# Designing a minibinder against the methanesulfonate monooxygenase small subunit

How does a small helical protein grip a surface that is both greasy and polar? This site on the small subunit of bacterial methanesulfonate monooxygenase mixes methionine and aromatic side chains with exposed backbone groups on strands and loops. A binder has to cover the former without stranding the latter away from water. Nothing here has been tested in an assay: all structures and effects on binding are a model's predictions.

Target sequence: MESPQTIEALIYKSCLILDDKDFDGYLGLCDTAFHYSVSTYNPEIRKDMIWLEHDLEGMKTLFSNLSKHNSNYYPLSRRARIYVVEKLEDGLKTKVTSALQVFRTSLDGGVTELFAMGKMIDVVQMYDEGLKFLDRNIRLEARMLGFGFHIPF

Starting binder: MEEKYKELGVKAFIKYGYAEEKDREYYKEKMSKDFLEALSIVVEKGKDLPEKEYKQIINMLVVSFFNFKNEEQFEEILNFYF

Modelled complex:
Amino acid sequence: MESPQTIEALIYKSCLILDDKDFDGYLGLCDTAFHYSVSTYNPEIRKDMIWLEHDLEGMKTLFSNLSKHNSNYYPLSRRARIYVVEKLEDGLKTKVTSALQVFRTSLDGGVTELFAMGKMIDVVQMYDEGLKFLDRNIRLEARMLGFGFHIPF
Amino acid sequence: MEEKYKELGVKAFIKYGYAEEKDREYYKEKMSKDFLEALSIVVEKGKDLPEKEYKQIINMLVVSFFNFKNEEQFEEILNFYF
Repeated sequence: MESPQTIEALIYKSCLILDDKDFDGYLGLCDTAFHYSVSTYNPEIRKDMIWLEHDLEGMKTLFSNLSKHNSNYYPLSRRARIYVVEKLEDGLKTKVTSALQVFRTSLDGGVTELFAMGKMIDVVQMYDEGLKFLDRNIRLEARMLGFGFHIPF
Repeated sequence: MEEKYKELGVKAFIKYGYAEEKDREYYKEKMSKDFLEALSIVVEKGKDLPEKEYKQIINMLVVSFFNFKNEEQFEEILNFYF
């Protein structure tokens, strides 16, 4: 199964196919050991707190349940911009830090609003078929998840 | 009854590394009634959930409470799972 050959192509494709609700396509960009998390910094306890996390099986379960909660009603529009690309010490993995903005459009199409903003921190690795995600951490600016928190950013 | 849920919440907060045992009573005293009610719903309605999912829900409530005291967030979490 072919996967993007460049970091820009991988990152931007992931955002596009999530916008299109192509969850099988998204899972196809993920390694079998994929880990996903959503976090924020809590200044009171001075630690990053992880609100939720999923391994690949958890992501599959989540996607299978999405229509049950009407979460697919909202058109989401993701904008990512890569800031930093860092090859890790093992020479195999690459850490990619991107700014992420997610916009939500009302069901009647009248209003588009900022739904989420933060950093998208990915760990990726090259395989014969192309680049795949090993890890995605969404580090939110907000200390509140908001409605629709269960939809992968 | 209330104490039981305070124990559940603080055990989760300590287990996930956000608090130490020595601060157990401090964090128990910070817990709101709405948070404890949310935990009680998970205990009651989550009896048949896989252990991993049950723990995830507890963690989400605990983290949400200590980041912010937003009752809409508790309802959103509970409605998604139950």

At the start, binder helix 4 lies across target Met49, Trp51 and Leu52, while helix 5 meets the target stretch from Leu145 to His150. Each variant is compared with the parent sequence, meaning the best design so far. All changes are in the binder.

## 1. M60Q, V62I and Q73K

What happens when M60Q, V62I and Q73K arrive together?

Result: Predicted affinity rises, and all three are carried forward. Met60 lay against target Trp51, Leu52 and Phe149; Gln60 stays on Trp51 and hydrogen-bonds to its backbone and to target His150. Ile62 grazes target Met49, and Lys73 keeps the backbone bond to target Gly146 but not Leu145. This variant alone cannot apportion the credit.

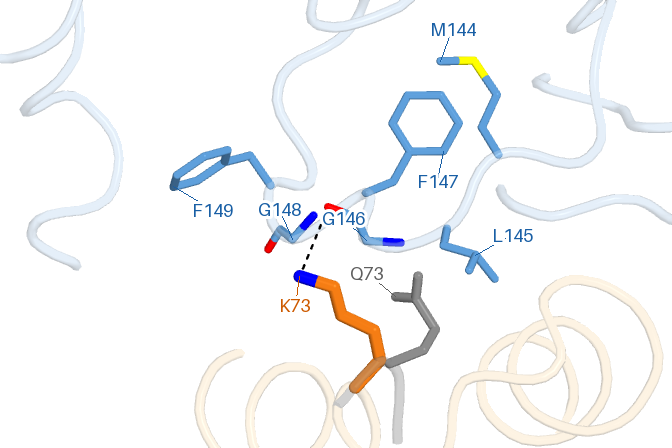
Q73K, with the old side chain gray, the new one orange and target residues Met144 to Phe149 blue. Only one of the repeated predictions is pictured each time, with dashes for its possible hydrogen bonds; the text goes by what most predictions agree on, which may be fewer bonds.

## 2. Q60M

What does Q60M, restoring the methionine, do alone?

Result: It is predicted to be harmful. Met60 rests on target Leu52 and Phe149 but cannot replace the hydrogen bonds to target Trp51 and His150. Despite its greasy neighbours, this position seems to need a polar tip.

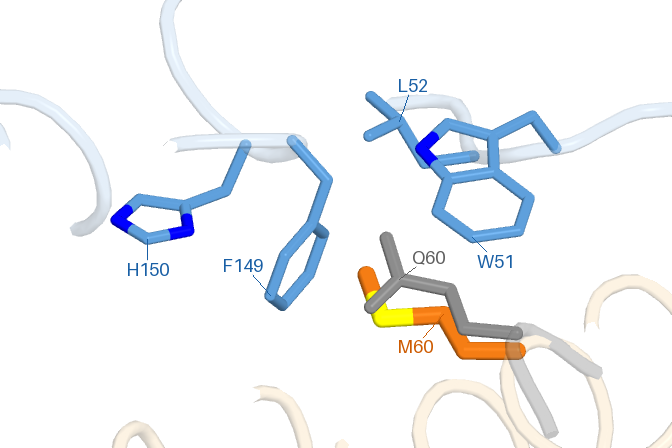
Q60M beside target Trp51, Leu52, Phe149 and His150.

## 3. Y18L, F66H and N67Y

How do Y18L in a loop and F66H and N67Y in helix 4 fare?

Result: Predicted affinity is far lower, and no reliable complex emerges. In the parent sequence, Tyr18 bonds to the backbone of target Ile50, the Phe66 backbone to target Asn42, and Asn67 to target Thr40 and Asn42. Any of the changes could be responsible.

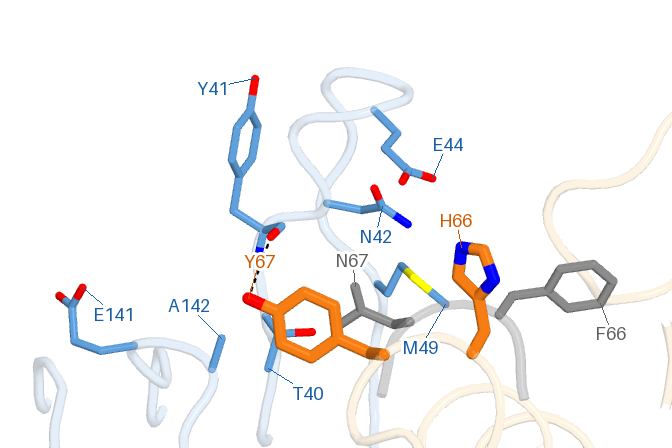
N67Y and F66H near target Thr40, Asn42, Glu44 and Met49.

## 4. E76N

Does it matter if E76N puts a shorter, neutral side chain on helix 5?

Result: The variant is predicted to bind worse. Glu76 only brushes target Gly148 and Phe149, and Asn76 is as loosely placed by target Gly146 and Phe147. The cost may be indirect, since binder Lys73 loses its backbone bond to target Gly146.

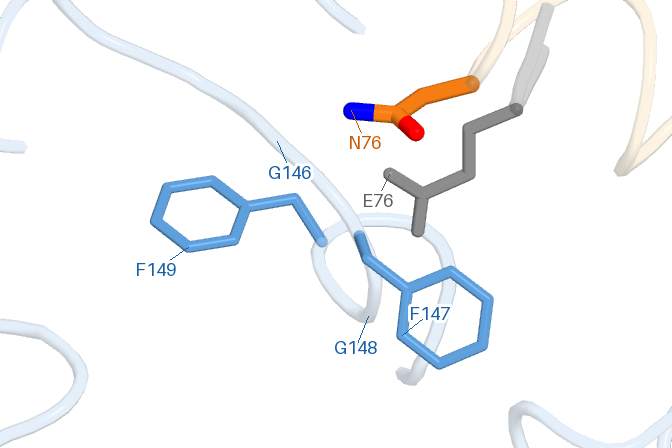
E76N beside target Gly146 to Phe149.

## 5. K52V and K73S

What if K52V and K73S remove two positive charges?

Result: Predicted affinity is about the same, so the parent sequence stays. Val52 trades a salt bridge with target Asp55 for packing against target His54, Gly58 and Thr61, while Ser73 makes no lasting contact. Gains, including a bond from binder Glu53 to target His69, may offset the losses.

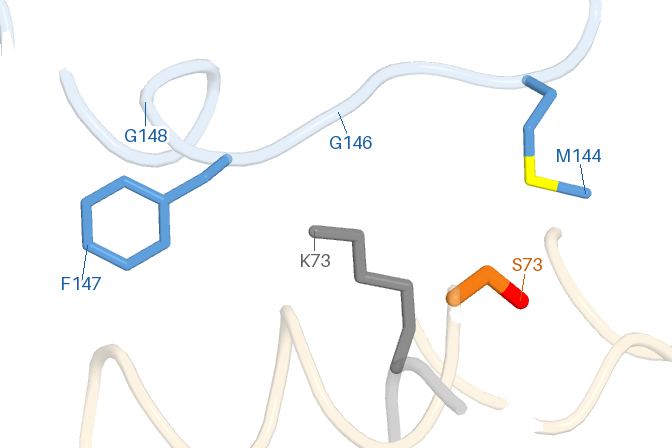
K73S near target Met144, Gly146, Phe147 and Gly148.

## 6. S64Y

What does S64Y do by placing a ring on helix 4?

Result: Predicted affinity falls. Ser64 hardly reaches target Trp51, whereas Tyr64 leans on it and bonds to the backbone of target Gly146. Binder Lys73 loses its own bond there, so the ring may displace as much as it adds.

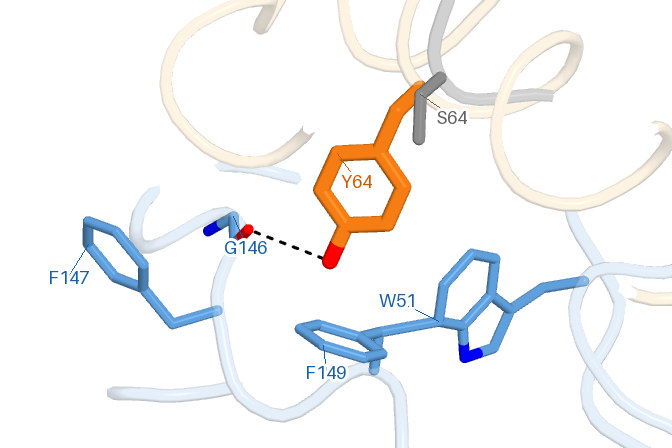
S64Y beside target Trp51, Gly146, Phe147 and Phe149.

## 7. N67F

How does the site respond to N67F, an amide exchanged for a ring?

Result: This is a far poorer predicted binder, with no dependable placement. Asn67 nestles against target Thr40, Asn42 and Met49. Phenylalanine is probably too bulky there, which could also account for variant 3.

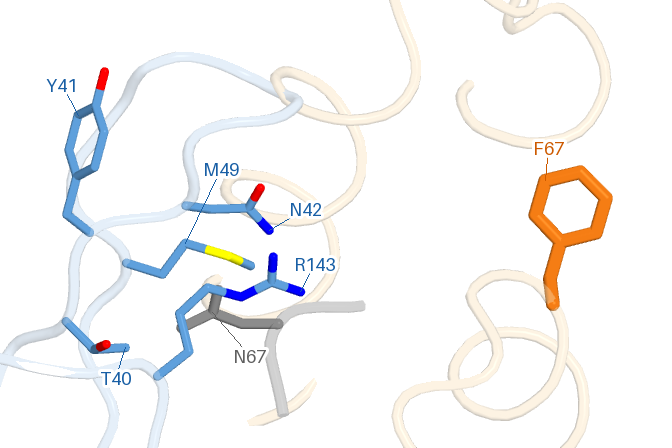
N67F, laid onto the parent sequence's pose, near target Thr40, Asn42, Met49 and Arg143.

## 8. K52R, I62D and K73R

What follows when K52R and K73R conserve charge while I62D adds an acid?

Result: Predicted affinity is lower. Arg52 lacks the salt bridge to target Asp55, Arg73 lacks the bond to target Gly146, and Asp62 only skims target Met49, as isoleucine did. Equal charge need not mean equal contacts, though no change is isolated here.

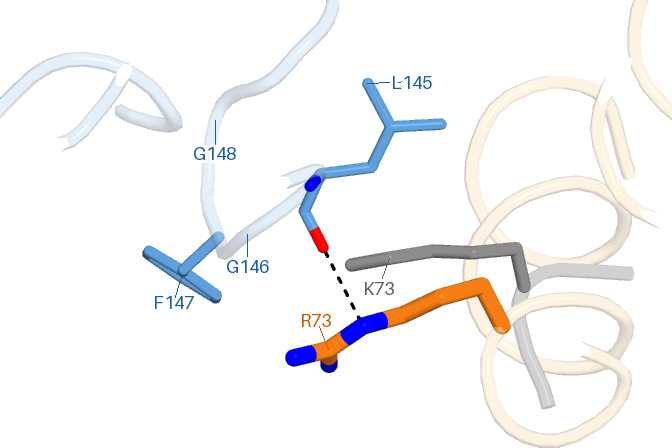
K73R beside target Leu145 to Gly148.

## 9. F68Q, K73H and E76Q

Where do F68Q, K73H and E76Q leave the design?

Result: Together they are predicted to be harmless, but are not kept. Phe68 covers target Thr40, Trp51, Met144 and Leu145, while Gln68 just grazes Met144. His73 may compensate by reaching target Trp51 and bonding to the Leu145 backbone. Gln76 remains peripheral.

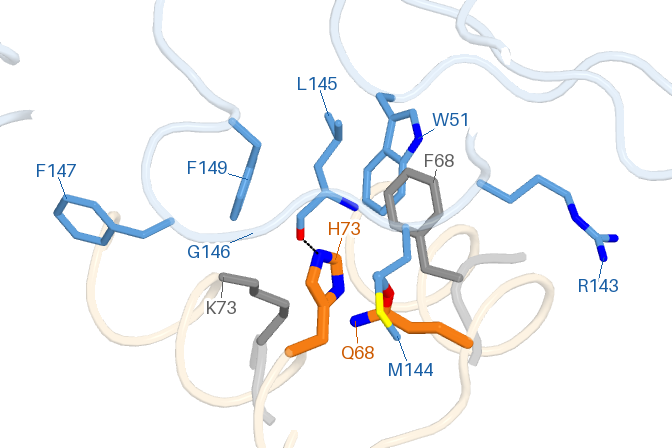
F68Q and K73H near target Trp51, Met144, Leu145 and Gly146.

## 10. F68Y and Y81D

Suppose F68Y adds a hydroxyl and Y81D swaps a ring for an acid: what then?

Result: Predicted affinity falls sharply, leaving no trustworthy pose. The hydroxyl might crowd the space Phe68 fills by target Trp51, or Asp81 might miss the packing of Tyr81 on target His150.

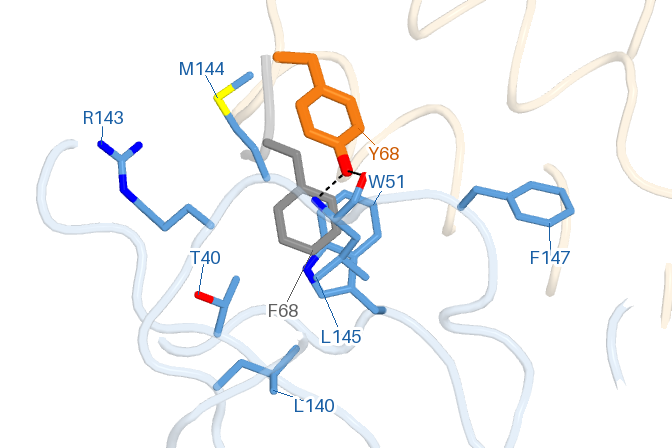
F68Y among target Thr40, Trp51, Leu140, Met144 and Leu145.

## 11. Y27W and Y81F

Are aromatic rings interchangeable in Y27W and Y81F?

Result: The pair is predicted to be very harmful, and the binder cannot be placed with confidence. Tyr27 rested on target Ile45 and Tyr81 on target His150. Those contacts do not explain so large a loss.

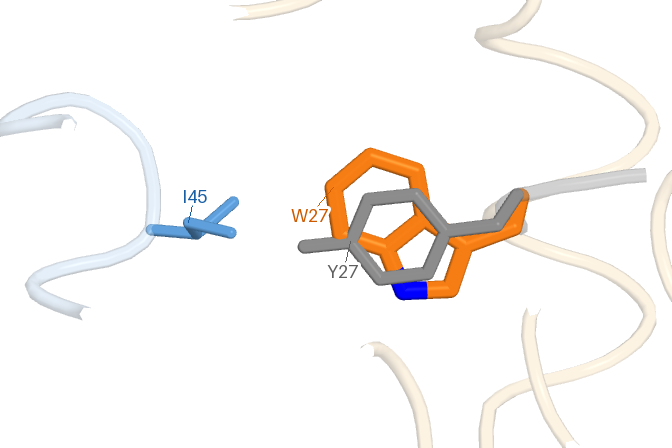
Y27W beside target Ile45.

## 12. S64R

What does the long, flexible side chain of S64R bring?

Result: It makes a poorer predicted binder. Unlike serine, Arg64 lies firmly against target Trp51 and bonds to the Leu145 backbone, but binder Gln60 loses its bond to target His150. As with tyrosine, bulk here seems to disturb the neighbours.

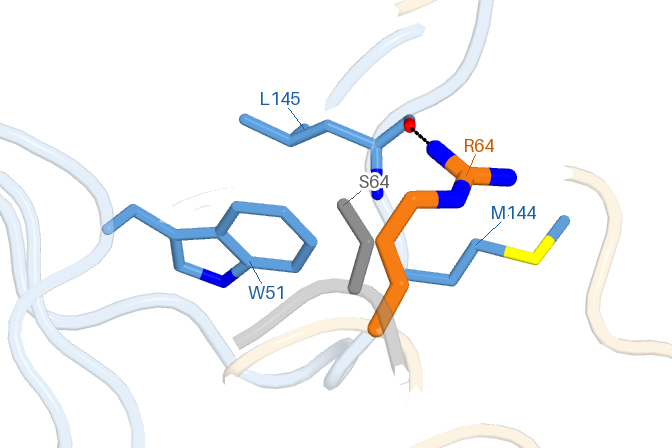
S64R near target Trp51, Met144 and Leu145.

## 13. Y18D

How does the loop take the negative charge of Y18D?

Result: The variant is predicted to bind far worse. Tyr18 covers target Ile45 and Met49 and bonds to the Ile50 backbone; Asp18 meets only target Lys47. A short carboxylate presumably can neither cover that patch nor reach the strand.

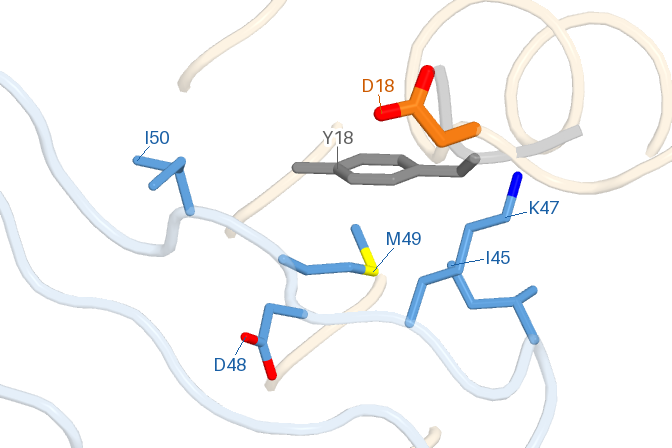
Y18D near target Ile45, Lys47, Met49 and Ile50.

## 14. E53P and V63A

What do E53P and V63A, both in helix 4, do?

Result: Predicted affinity is much lower, with no credible complex. Glu53 has no lasting target contact, but proline could distort its helix. Alanine also shortens the side chain that rests on target Met49 and Trp51. Either or both may matter.

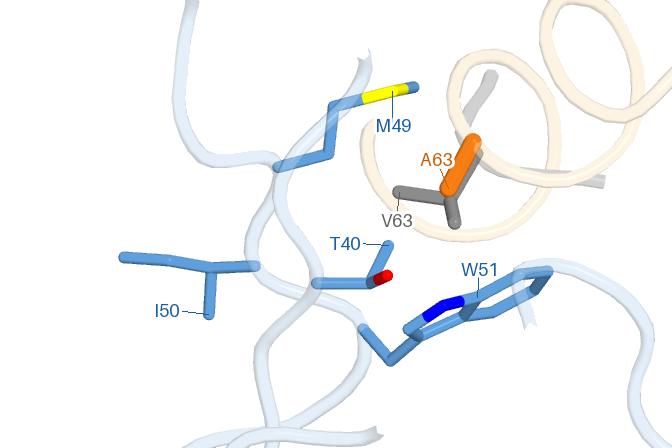
V63A near target Thr40, Met49, Ile50 and Trp51.

## 15. Y16G, V63A and K73L

And if V63A comes with Y16G and K73L?

Result: Predicted affinity falls. Ala63 retains target Trp51 but loses Met49. Leu73 exchanges the bond to target Gly146 for packing on target Trp51 and Leu145. Position 16 stays off the interface, though glycine may loosen helix 1.

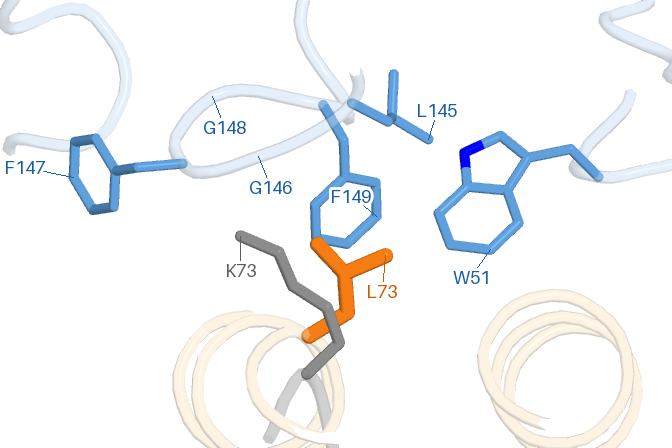
K73L near target Trp51 and Leu145 to Phe149.

## 16. Q56N

What difference does one methylene make in Q56N?

Result: Predicted affinity is higher, and the change joins the parent sequence. Asn56 still touches target Leu52 and bonds to the backbone of target Glu53, but no longer to that of Trp51. Binder Lys55 gains a salt bridge with target Glu53, perhaps because the shorter amide lets the helix settle differently.

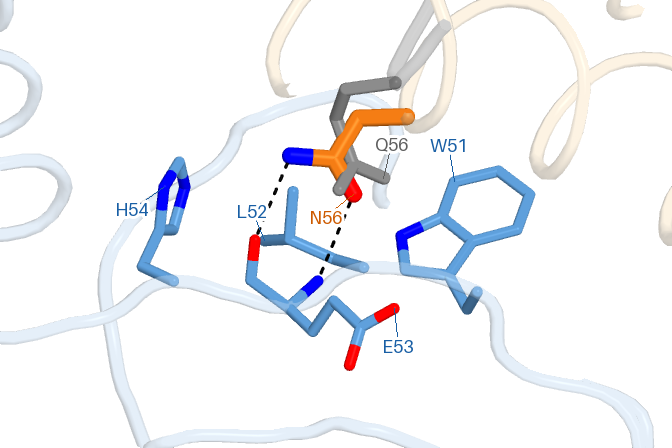
Q56N beside target Trp51 to His54.

## 17. Q60M, K73L and E75K

How does this parent sequence respond to Q60M, K73L and E75K?

Result: The variant is predicted to bind worse. Met60 contacts target Trp51, Leu52 and Phe149 but forfeits glutamine's hydrogen bonds, echoing variant 2. Leu73 rests on target Gly146, which lysine only brushed, and position 75 stays clear of the target.

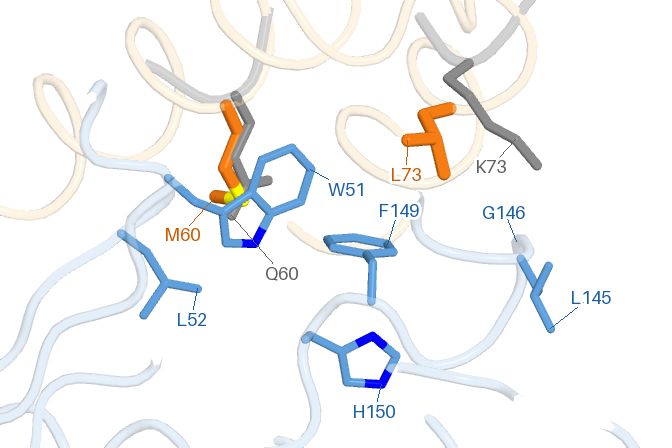
Q60M and K73L near target Trp51, Leu52, Gly146 and His150.

## 18. Y18F

What happens when Y18F removes a hydroxyl?

Result: Predicted affinity falls steeply. Phe18 keeps target Met49 but loses Ile45 and the bond to the Ile50 backbone. The hydroxyl probably anchors the ring and its surroundings, since binder Phe13 and Tyr27 also lose contacts.

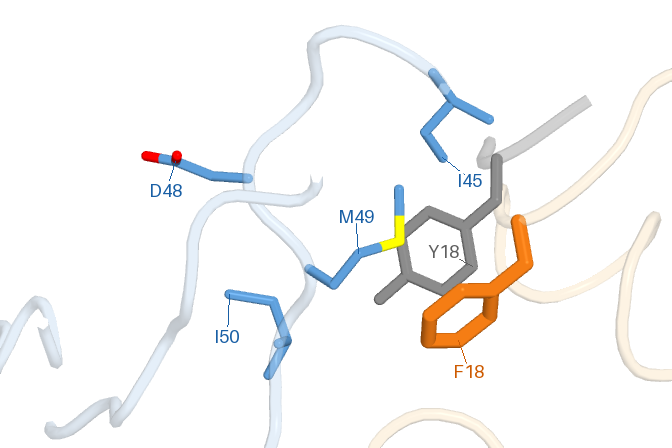
Y18F near target Ile45, Asp48, Met49 and Ile50.

## 19. L8I and N67A

What comes of pairing L8I with N67A?

Result: The variant is predicted to bind better, and both changes are kept. Ala67 gives up side-chain hydrogen bonds to target Thr40, Tyr41, Asn42 and Arg143, yet still touches Asn42 and bonds to Arg143 through its own backbone. Asparagine's bonds may scarcely repay the cost of shedding water. Position 8 makes no lasting target contact, but a contribution from it cannot be excluded.

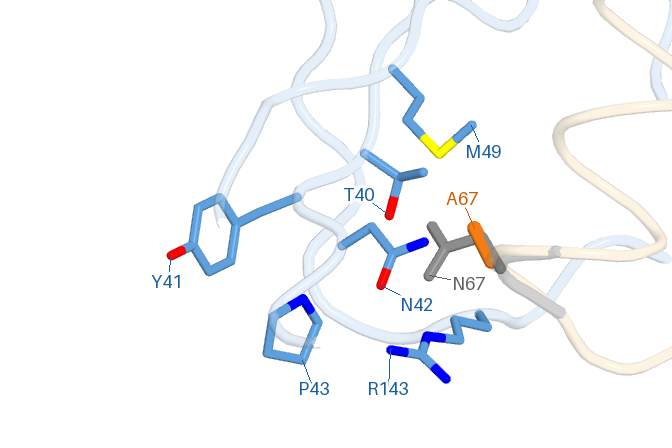
N67A near target Thr40, Tyr41, Asn42 and Arg143.

## What this target wants

Variant 19 is the best overall and a far better predicted binder than the start, with a confidently modelled interface. It carries L8I, Q56N, M60Q, V62I, N67A and Q73K.

Final binder: MEEKYKEIGVKAFIKYGYAEEKDREYYKEKMSKDFLEALSIVVEKGKDLPEKEYKNIINQLIVSFFAFKNEEKFEEILNFYF

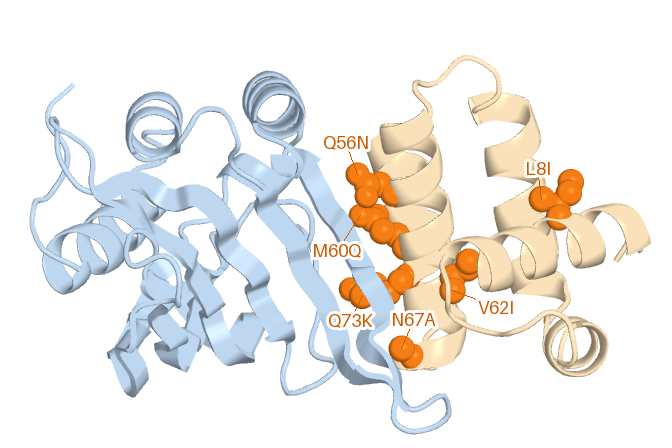
The final complex, with the target pale blue, the binder pale orange and the side chains that differ from the start as orange spheres.

The predictions favor hydrophobic cover over target Met49 and Trp51, supplied by binder Phe13, Val63, Phe68 and Ile77, together with well-placed polar groups. The clearest preferences in the binder are tyrosine at 18 for the target Ile50 backbone, asparagine at 56 for the target Glu53 backbone, and glutamine at 60 for target His150. They also favor small residues at 64 and 67, and glutamate over asparagine at 76. Binder positions 52, 68 and 73 tolerate some substitutions, though these appear only in combination.

The predictions argue against rings at 67, bulk at 64, methionine at 60 and losing the hydroxyl at 18. On this surface, extra contacts appear to count for little when they disturb hydrogen bonds already in place.